The target is a DUF4440 domain-containing protein from Alphaproteobacteria.

Target sequence: MSVDIRPAILEMEQRRCAAMLSNDTRMLEQLLDTRLRFHHATGAVDDKPAYLTKMAAGRIAYVSISWTEEVVTELGKDAAVLTGRMATNVRVDGTEKHLDNRVCEVWSAQSGTWQLVVFQSTPVIQA

Starting nanobody, numbered sequentially along the chain: QVQLVESGGALVQPGGSLRLSCAASGFTSSISAMRWYRQAPGKEREWVAGISAGTGSTSYEDSVKGRFTISRDDARNTVYLQMNSLKPEDTAVYYCAAIRIRRGRILRAYKYWGQGTQVTVSS

The predicted pose of the binder on its target:
Amino acid sequence: MSVDIRPAILEMEQRRCAAMLSNDTRMLEQLLDTRLRFHHATGAVDDKPAYLTKMAAGRIAYVSISWTEEVVTELGKDAAVLTGRMATNVRVDGTEKHLDNRVCEVWSAQSGTWQLVVFQSTPVIQA
Amino acid sequence: QVQLVESGGALVQPGGSLRLSCAASGFTSSISAMRWYRQAPGKEREWVAGISAGTGSTSYEDSVKGRFTISRDDARNTVYLQMNSLKPEDTAVYYCAAIRIRRGRILRAYKYWGQGTQVTVSS
Repeated sequence: MSVDIRPAILEMEQRRCAAMLSNDTRMLEQLLDTRLRFHHATGAVDDKPAYLTKMAAGRIAYVSISWTEEVVTELGKDAAVLTGRMATNVRVDGTEKHLDNRVCEVWSAQSGTWQLVVFQSTPVIQA
Repeated sequence: QVQLVESGGALVQPGGSLRLSCAASGFTSSISAMRWYRQAPGKEREWVAGISAGTGSTSYEDSVKGRFTISRDDARNTVYLQMNSLKPEDTAVYYCAAIRIRRGRILRAYKYWGQGTQVTVSS
């Protein structure tokens, strides 16, 4: 019996978000592919070491993360794309921010476990 | 319903060491992370160090990295902050915080505070 990829990807994203909220950088290391490209809404791009260093320094403190509009698209047995809308409440260097982005995530199981390869976000402009 | 009690704050000389403790009680099985914060007179409370309940991974604010060590004793539901090479600028009230995460469509971190313990670094 093969495992349905949609529940697996959504569970891995839940674990990634929980690790962000708890600053669990060891868990993030397990969830992030060595090829990681993390495209922040600002246009800045981190590779895996840079992203983990920022999280380990505690300069970003997430308060809440919500997902809506989740769509998982299989690209064979070992790749998938997760898209949707991700809203976060976060404190950066003492300043509270609310981010509301449509996101595109590429996940790979080539390592033997699902890992995030690409994160891309686009801010949703509100009236 | 998480209660946190800090202890170990004292007056120490520059270069000295001090170990803070934070004992947790109540719904401790749902704690996802424990953190230390500090607040110096006239300044905002700032994050100092954290330890995750999951993997036990630790994180530190840049100014304390290499001098402070956070650790936990799961059997006692207690988190420690070992502070070495103390400097006058480390003078602050130190607060313990527990983080609970509710998973679901909205993941939310709930923060619970202790009452604080005073650390004074002065000759």

None of these binders has been made or assayed, so all structures and effects on binding are predictions.

The first design applies G54Q/T55L/G104I/R105S to the starting nanobody, which serves as the template until a variant outranks it. In CDR2, Gly54 grazes target Asp24, while Thr55 hydrogen-bonds to target Asp24 and Arg26 and rests against Met27. In CDR3, the backbones of Gly104 and Arg105 bond to target Gln14 and Trp67, respectively. The combination is predicted to diminish binding greatly, and no reliable pose emerges. Losing the threonine hydroxyl may contribute, although the mutations cannot be separated.

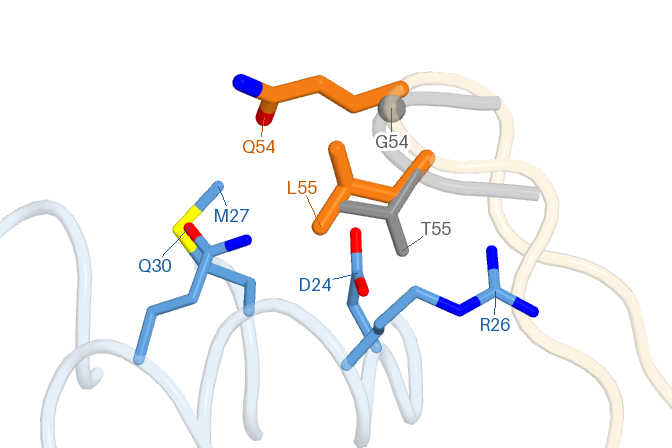
T55L and G54Q overlaid on the template's pose near target Asp24, Arg26 and Met27, with old side chains gray, new ones orange and target residues blue. Only one of the repeated predictions is pictured each time, with dashes for its possible hydrogen bonds; the discussion ignores those that don't recur across predictions.

A53T alters a CDR2 residue that has no lasting contact with the target. The mutation is predicted to be neutral and is not retained. Threonine finds no partner either, which probably explains the tolerance, although a backbone hydrogen bond between binder Tyr60 and target Ala56 disappears.

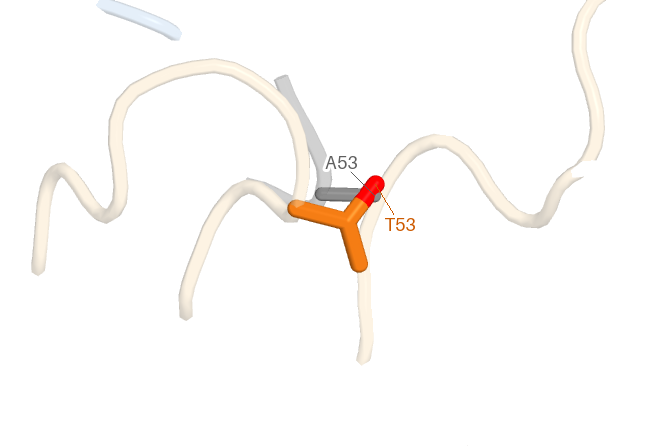
A53T, with no target residue near enough to be drawn.

In S57V/R103N/R105N/R108S, the original Ser57 hydrogen-bonds to target Asp24 and Thr25. Of the CDR3 arginines, Arg103 forms a salt bridge with target Glu11, Arg105 pairs with the backbone of target Trp67, and Arg108 lies against target Ser64. This design comes out far behind in the prediction and cannot be placed with confidence. A branched valine may crowd position 57, and removing the arginines substantially changes the charge of CDR3.

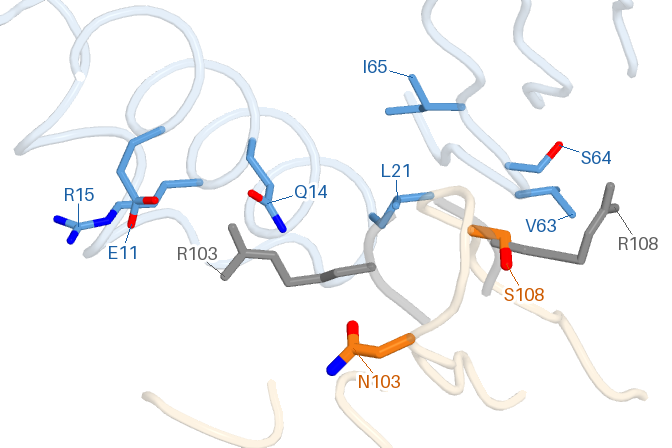
R108S and R103N with target Glu11, Gln14 and Ser64.

A33N/S52Y/G104T/I106N replaces Ala33 in CDR1, which sits against target Ser22, and Ser52, which hydrogen-bonds to target Asp24. It also changes Gly104 and Ile106, the partners of target Gln14 and Ser66. The modelled interaction gets much weaker, with no dependable binding geometry. One possibility is that the larger residues at 33, 52 and 104 prevent a close approach.

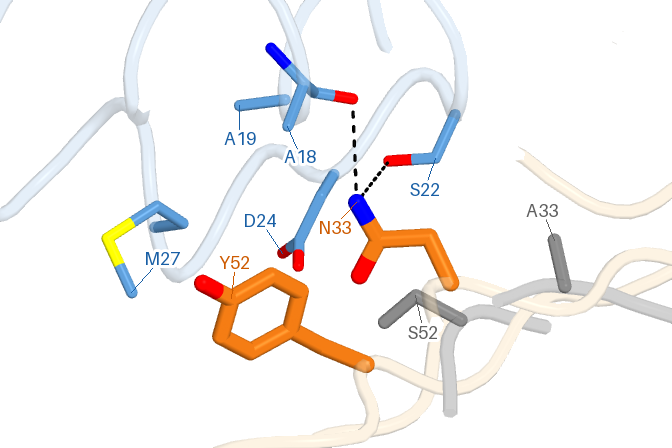
S52Y and A33N near target Ser22, Asp24 and Met27.

S32D/S52A/G54L/T58P removes the Ser52 hydroxyl that bonds to target Asp24. Ser32 and Gly54 only brush target Ser22 and Asp24, respectively, and Thr58 has no stable contact. These mutations are predicted to boost binding greatly, and the design becomes the template.

Ala52 still packs against target Asp24, and Leu54 now reaches target Met27. Asp32 remains marginal, and Pro58 skims target Thr25 and Arg26. The binder's Gly56 backbone gains a hydrogen bond to target Arg26, while Thr55 loses its backbone bond to target Asp24 and Leu107 its packing against target Gln14. Hydrophobic contact between leucine and methionine is a plausible source of the gain, and proline may stiffen the end of CDR2, but neither is examined alone.

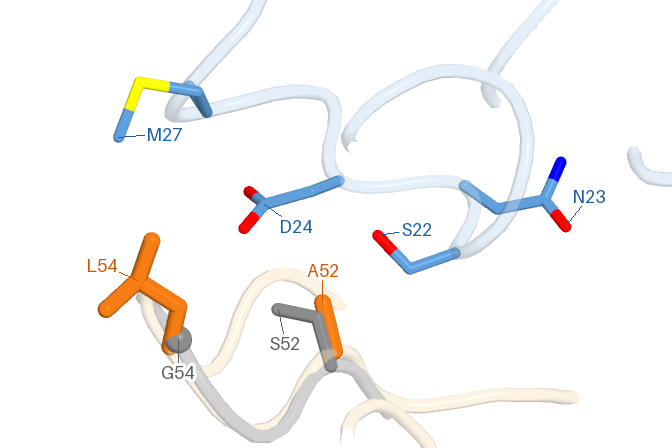
S52A and G54L beside target Asp24 and Met27.

G56E adds an acidic side chain to the glycine whose backbone now bonds to target Arg26. It is predicted to be strongly deleterious. Glu56 hardly contacts the arginine, so the hydrogen bond is lost with no salt bridge in return. This part of CDR2 probably depends on a backbone conformation that glycine adopts more easily than other residues.

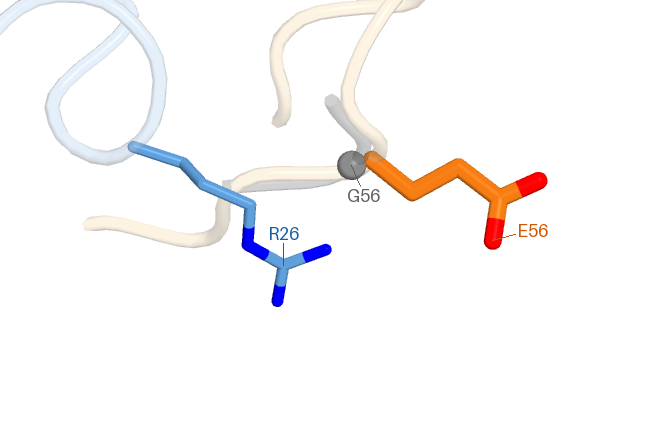
G56E next to target Arg26.

T55Q/I101Q/R103L/I106S changes Thr55, which lies against target Asp24, Arg26 and Met27, along with part of CDR3. There, Ile101 covers Ala18 and Leu21 on a target helix, Arg103 now only grazes target Gln14, and Ile106 meets target Ser66. The result is a far poorer predicted binder with no trustworthy pose. Polar glutamine is probably a poor match for the nonpolar helix surface, and may be too long to reproduce the hydrogen bonding of Thr55.

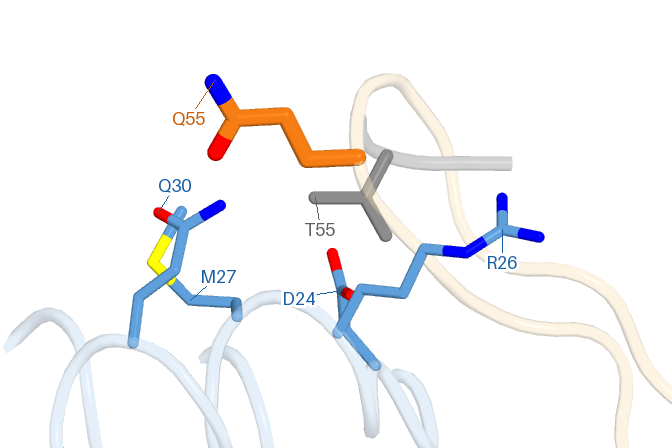
T55Q superimposed on the template's pose, with target Asp24, Arg26 and Met27.

L107M concerns a CDR3 residue that links a target helix to a target strand, packing against Cys17, Ala18 and Leu21 while its backbone pairs with Ile65. The variant comes out ahead in the prediction and is adopted as the template. Methionine preserves these contacts, and binder Arg105 gains a hydrogen bond to the backbone of target Trp67. The flexible, unbranched side chain may fit the hydrophobic patch more comfortably, though its unchanged partners offer no direct explanation.

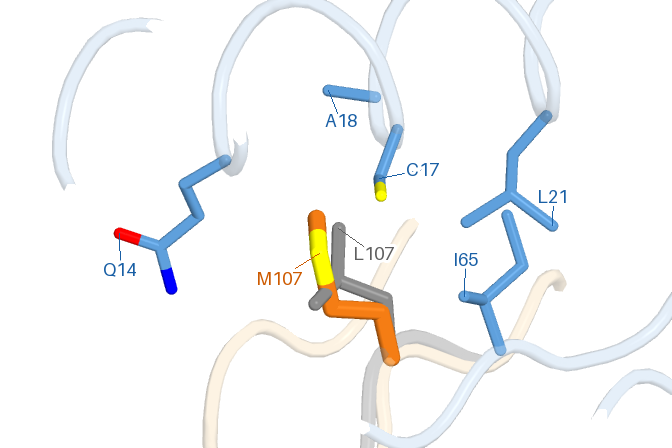
L107M among target Cys17, Ala18, Leu21 and Ile65.

I106V shortens the neighbouring side chain, which rests on target Ser66. Predicted binding is essentially unchanged, and the template stands. Valine makes the same contact, suggesting that the extra carbon of isoleucine contributes little.

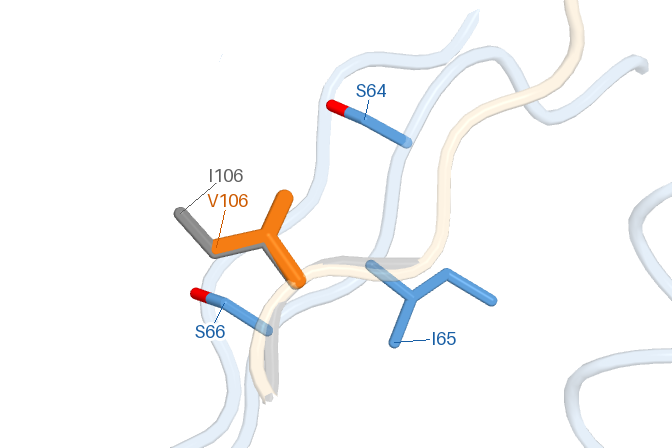
I106V alongside target Ser64, Ile65 and Ser66.

I99V makes the same substitution near the base of CDR3, where Ile99 only just reaches target Leu21. This design comes out about level in the prediction and is set aside. Val99 has no persistent target contact, so the original one appears dispensable.

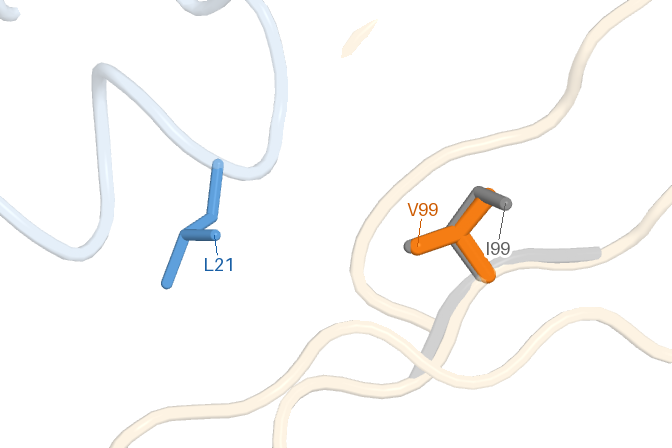
I99V near target Leu21.

A33T/S57N/R108I/A109Y affects all three CDRs. Ala33 and Arg108 lie against target Ser22 and Ser64, Ser57 hydrogen-bonds to target Thr25 and Arg26, and the Ala109 backbone pairs with target Val63. The set is predicted to be highly deleterious, leaving the binder's placement uncertain. Enlarging the small, closely apposed residues could disrupt both the CDR2 contact and the strand pairing of CDR3.

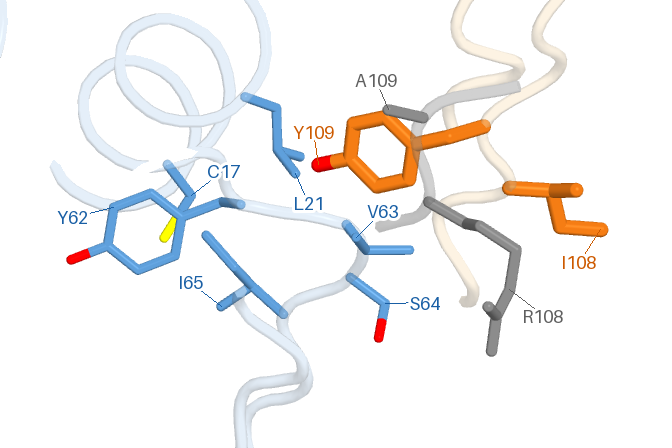
A109Y and R108I overlaid on the template's pose, near target Leu21, Val63 and Ser64.

A52S/A53I/I106V/R108E restores serine where Ala52 meets target Asp24 and enlarges the noncontacting Ala53. It also replaces Ile106 and Arg108, which rest on target Ser66 and Ser64. The modelled interaction gets weaker. Ser52 recovers its hydrogen bond, and Val106 and Glu108 keep their partners, but Leu54 no longer packs against target Met27. That hydrophobic contact may be worth more than the recovered bond, although the charge reversal at 108 could also matter.

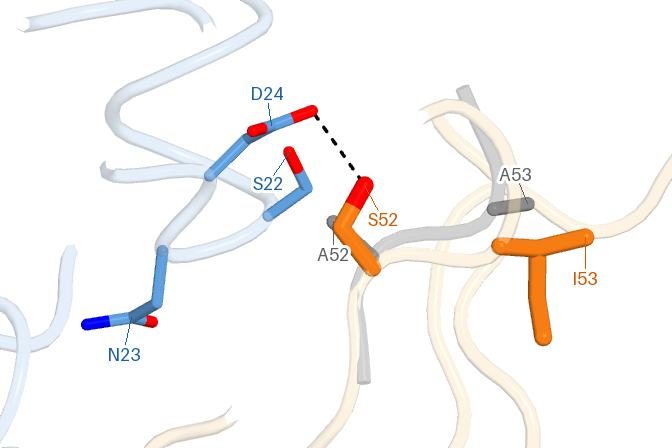
A52S and A53I beside target Ser22, Asn23 and Asp24.

A52S/A53V/I106V/R108E alters the same contacts with target Asp24, Ser66 and Ser64, but places valine at 53. It falls far behind the template in the prediction. Again Ser52 bonds to target Asp24, the CDR3 packing persists, and Leu54 loses target Met27. The same causes may apply, but the contacts do not explain why valine fares worse than isoleucine.

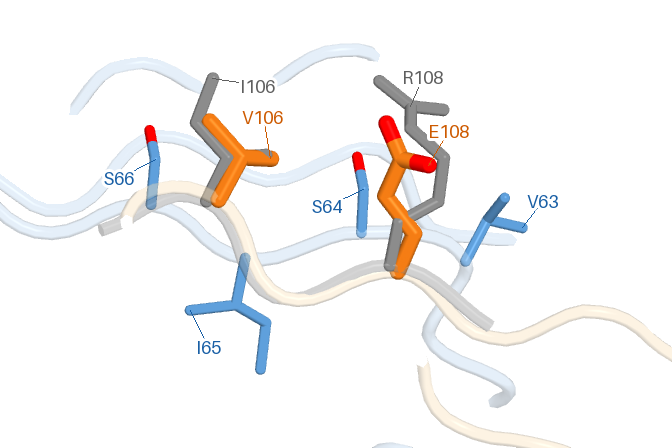
I106V and R108E along target Val63 to Ser66.

In D32E/A52I/S57D/S59T, the outgoing Asp32 brushes target Ser22, Ala52 and Ser57 fit against target Asp24 to Arg26, and Ser59 touches target Ala56. Together the mutations are predicted to diminish binding sharply, and no convincing complex is obtained. Isoleucine may be too bulky for position 52, while Asp57 would bring a negative charge close to target Asp24.

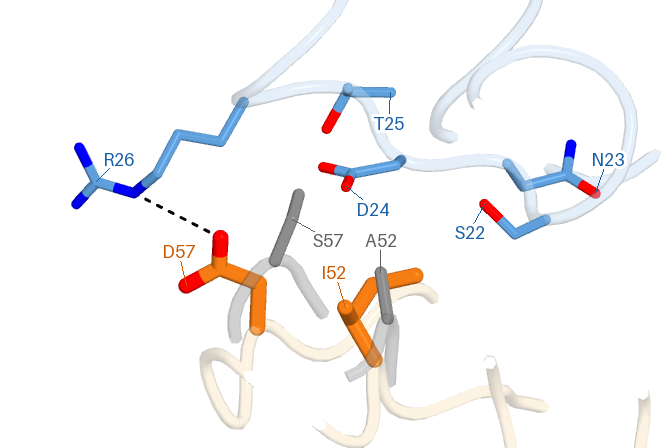
S57D and A52I with target Asp24, Thr25 and Arg26.

D32S/M107L/R108H/A109N reverts Asp32, at the edge of target Ser22, and Met107, on the target's hydrophobic helix patch. It also changes Arg108 and Ala109, opposite target Ser64 and Val63. This is a much poorer predicted binder. Yet the substituted positions keep their contacts, and Asn109 adds a hydrogen bond to the backbone of target Tyr62. Binder Ile101, Arg103 and Gly104 even regain interactions with target Ser22, Glu11 and Gln14, respectively. Giving up methionine probably accounts for some of the decline, which the contacts themselves leave unexplained.

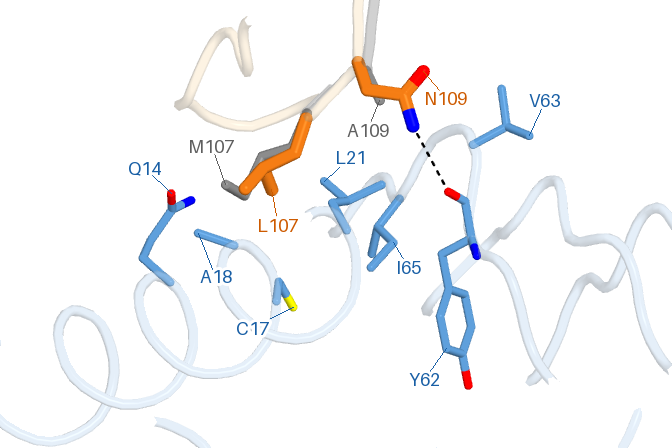
M107L and A109N near target Leu21, Tyr62, Val63 and Ile65.

L54R/R105W/I106D/M107Y replaces Leu54 on target Met27, Ile106 on target Ser66, and Met107 on the helix patch. It also removes Arg105, which bonds to target Trp67 and forms a salt bridge with target Glu70. The combination is predicted to be deleterious. Arg54 still meets target Met27, and Trp105 spreads over target Leu10, Glu13, Gln14 and Trp67 at the expense of the salt bridge. Asp106 scarcely reaches the strand, while Tyr107 exchanges packing on target Ala18 for Gln14 and Ile65. The broader aromatic contact apparently fails to offset the lost ion pair or the charges introduced at formerly hydrophobic positions.

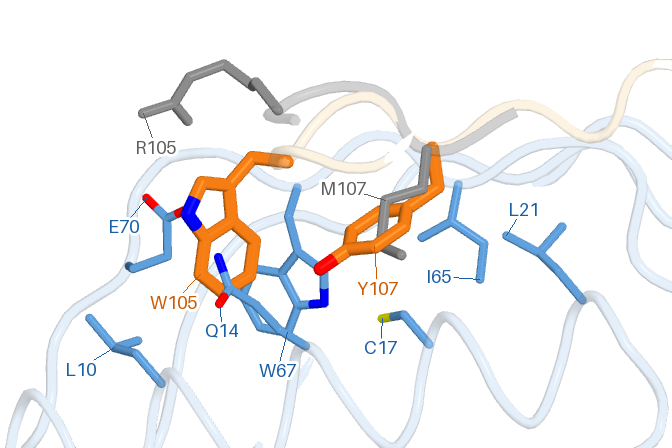
M107Y and R105W among target Gln14, Leu21, Trp67 and Glu70.

T55S/S57K/G104A/A109I modifies Thr55 and Ser57, both hydrogen-bonded to the target segment from Asp24 to Arg26. Gly104 lightly touches target Gln14, and Ala109 pairs with target Val63. The modelled interaction becomes far weaker and lacks a well-defined pose. Crowding by lysine and isoleucine is a reasonable explanation, and serine at 55 also lacks the methyl group that threonine can use for packing.

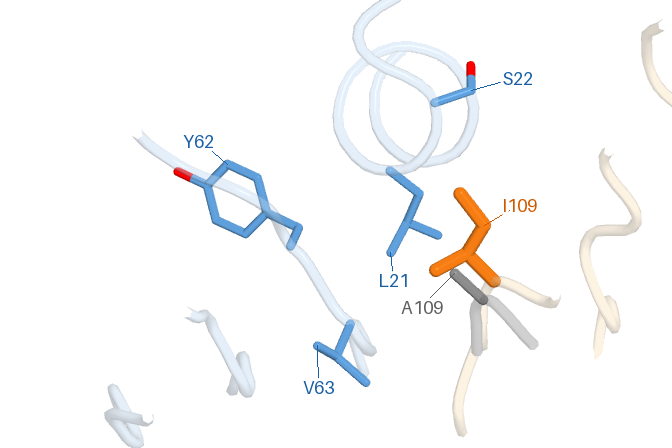
A109I beside target Leu21, Tyr62 and Val63.

T28I/S57A/I99V/I106V removes the hydroxyl of Ser57, which bonds to target Thr25 and Arg26, and changes Thr28, a CDR1 residue without a regular partner. It also trims Ile99 and Ile106, near target Leu21 and Ser66. The set is predicted to be beneficial and is carried forward. Ala57 packs against target Asp24, Thr25 and Arg26, Val106 keeps its contact, and Ile28 and Val99 make no lasting ones. In the binder's framework, Asp62 gains a salt bridge with target Arg59. Because each valine is neutral alone, the compact fit of alanine and the new ion pair are plausible contributors, though an effect of Ile28 cannot be excluded.

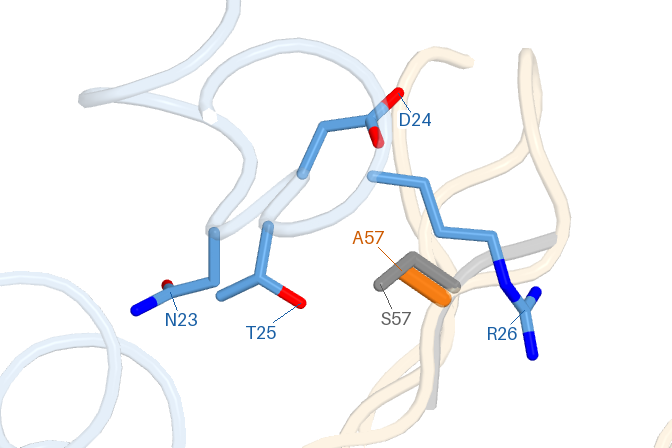
S57A against target Asp24, Thr25 and Arg26.

This design is the best overall and a far better predicted binder than the starting nanobody, with a confidently modelled interface. It carries T28I/S32D/S52A/G54L/S57A/T58P/I99V/I106V/L107M.

Final sequence: QVQLVESGGALVQPGGSLRLSCAASGFISSIDAMRWYRQAPGKEREWVAGIAALTGAPSYEDSVKGRFTISRDDARNTVYLQMNSLKPEDTAVYYCAAVRIRRGRVMRAYKYWGQGTQVTVSS

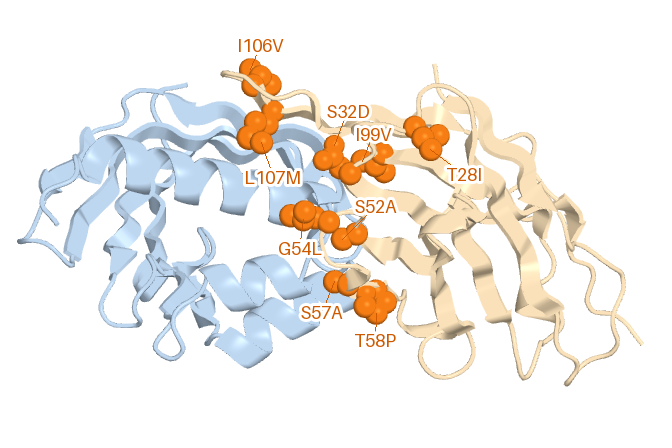
The final complex, with the target pale blue, the binder pale orange and side chains that differ from the start as orange spheres.

The predictions favor a compact CDR2 against target Asp24 to Met27: alanine at binder positions 52 and 57, hydrophobic leucine at 54, hydrogen-bonding threonine at 55 and glycine at 56. In CDR3, they favor backbone pairing from positions 107 and 109 to target Ile65 and Val63, with a small residue at 109. Nonpolar Ile101 and Met107 cover the target helix around Ala18 and Leu21, and Arg105 complements target Glu70. Binder Arg35, bonded to target Leu21 and Asn23, and the framework residues Trp47, Tyr60 and Asp62, facing target Ala56 to Arg59, extend the interface but are never varied.

Binder positions 99 and 106 accept either isoleucine or valine. The predictions disfavor glutamate at 56, extra bulk at 33, 52, 57, 104 or 109, polar residues at 101 or 106, and replacement of Thr55 or Arg108. Of these cautions, only the one at 56 rests on an isolated mutation, and the others are inferred from combinations. Overall, the modelled target favors close fit and well-placed hydrophobic side chains over simply adding polar contacts.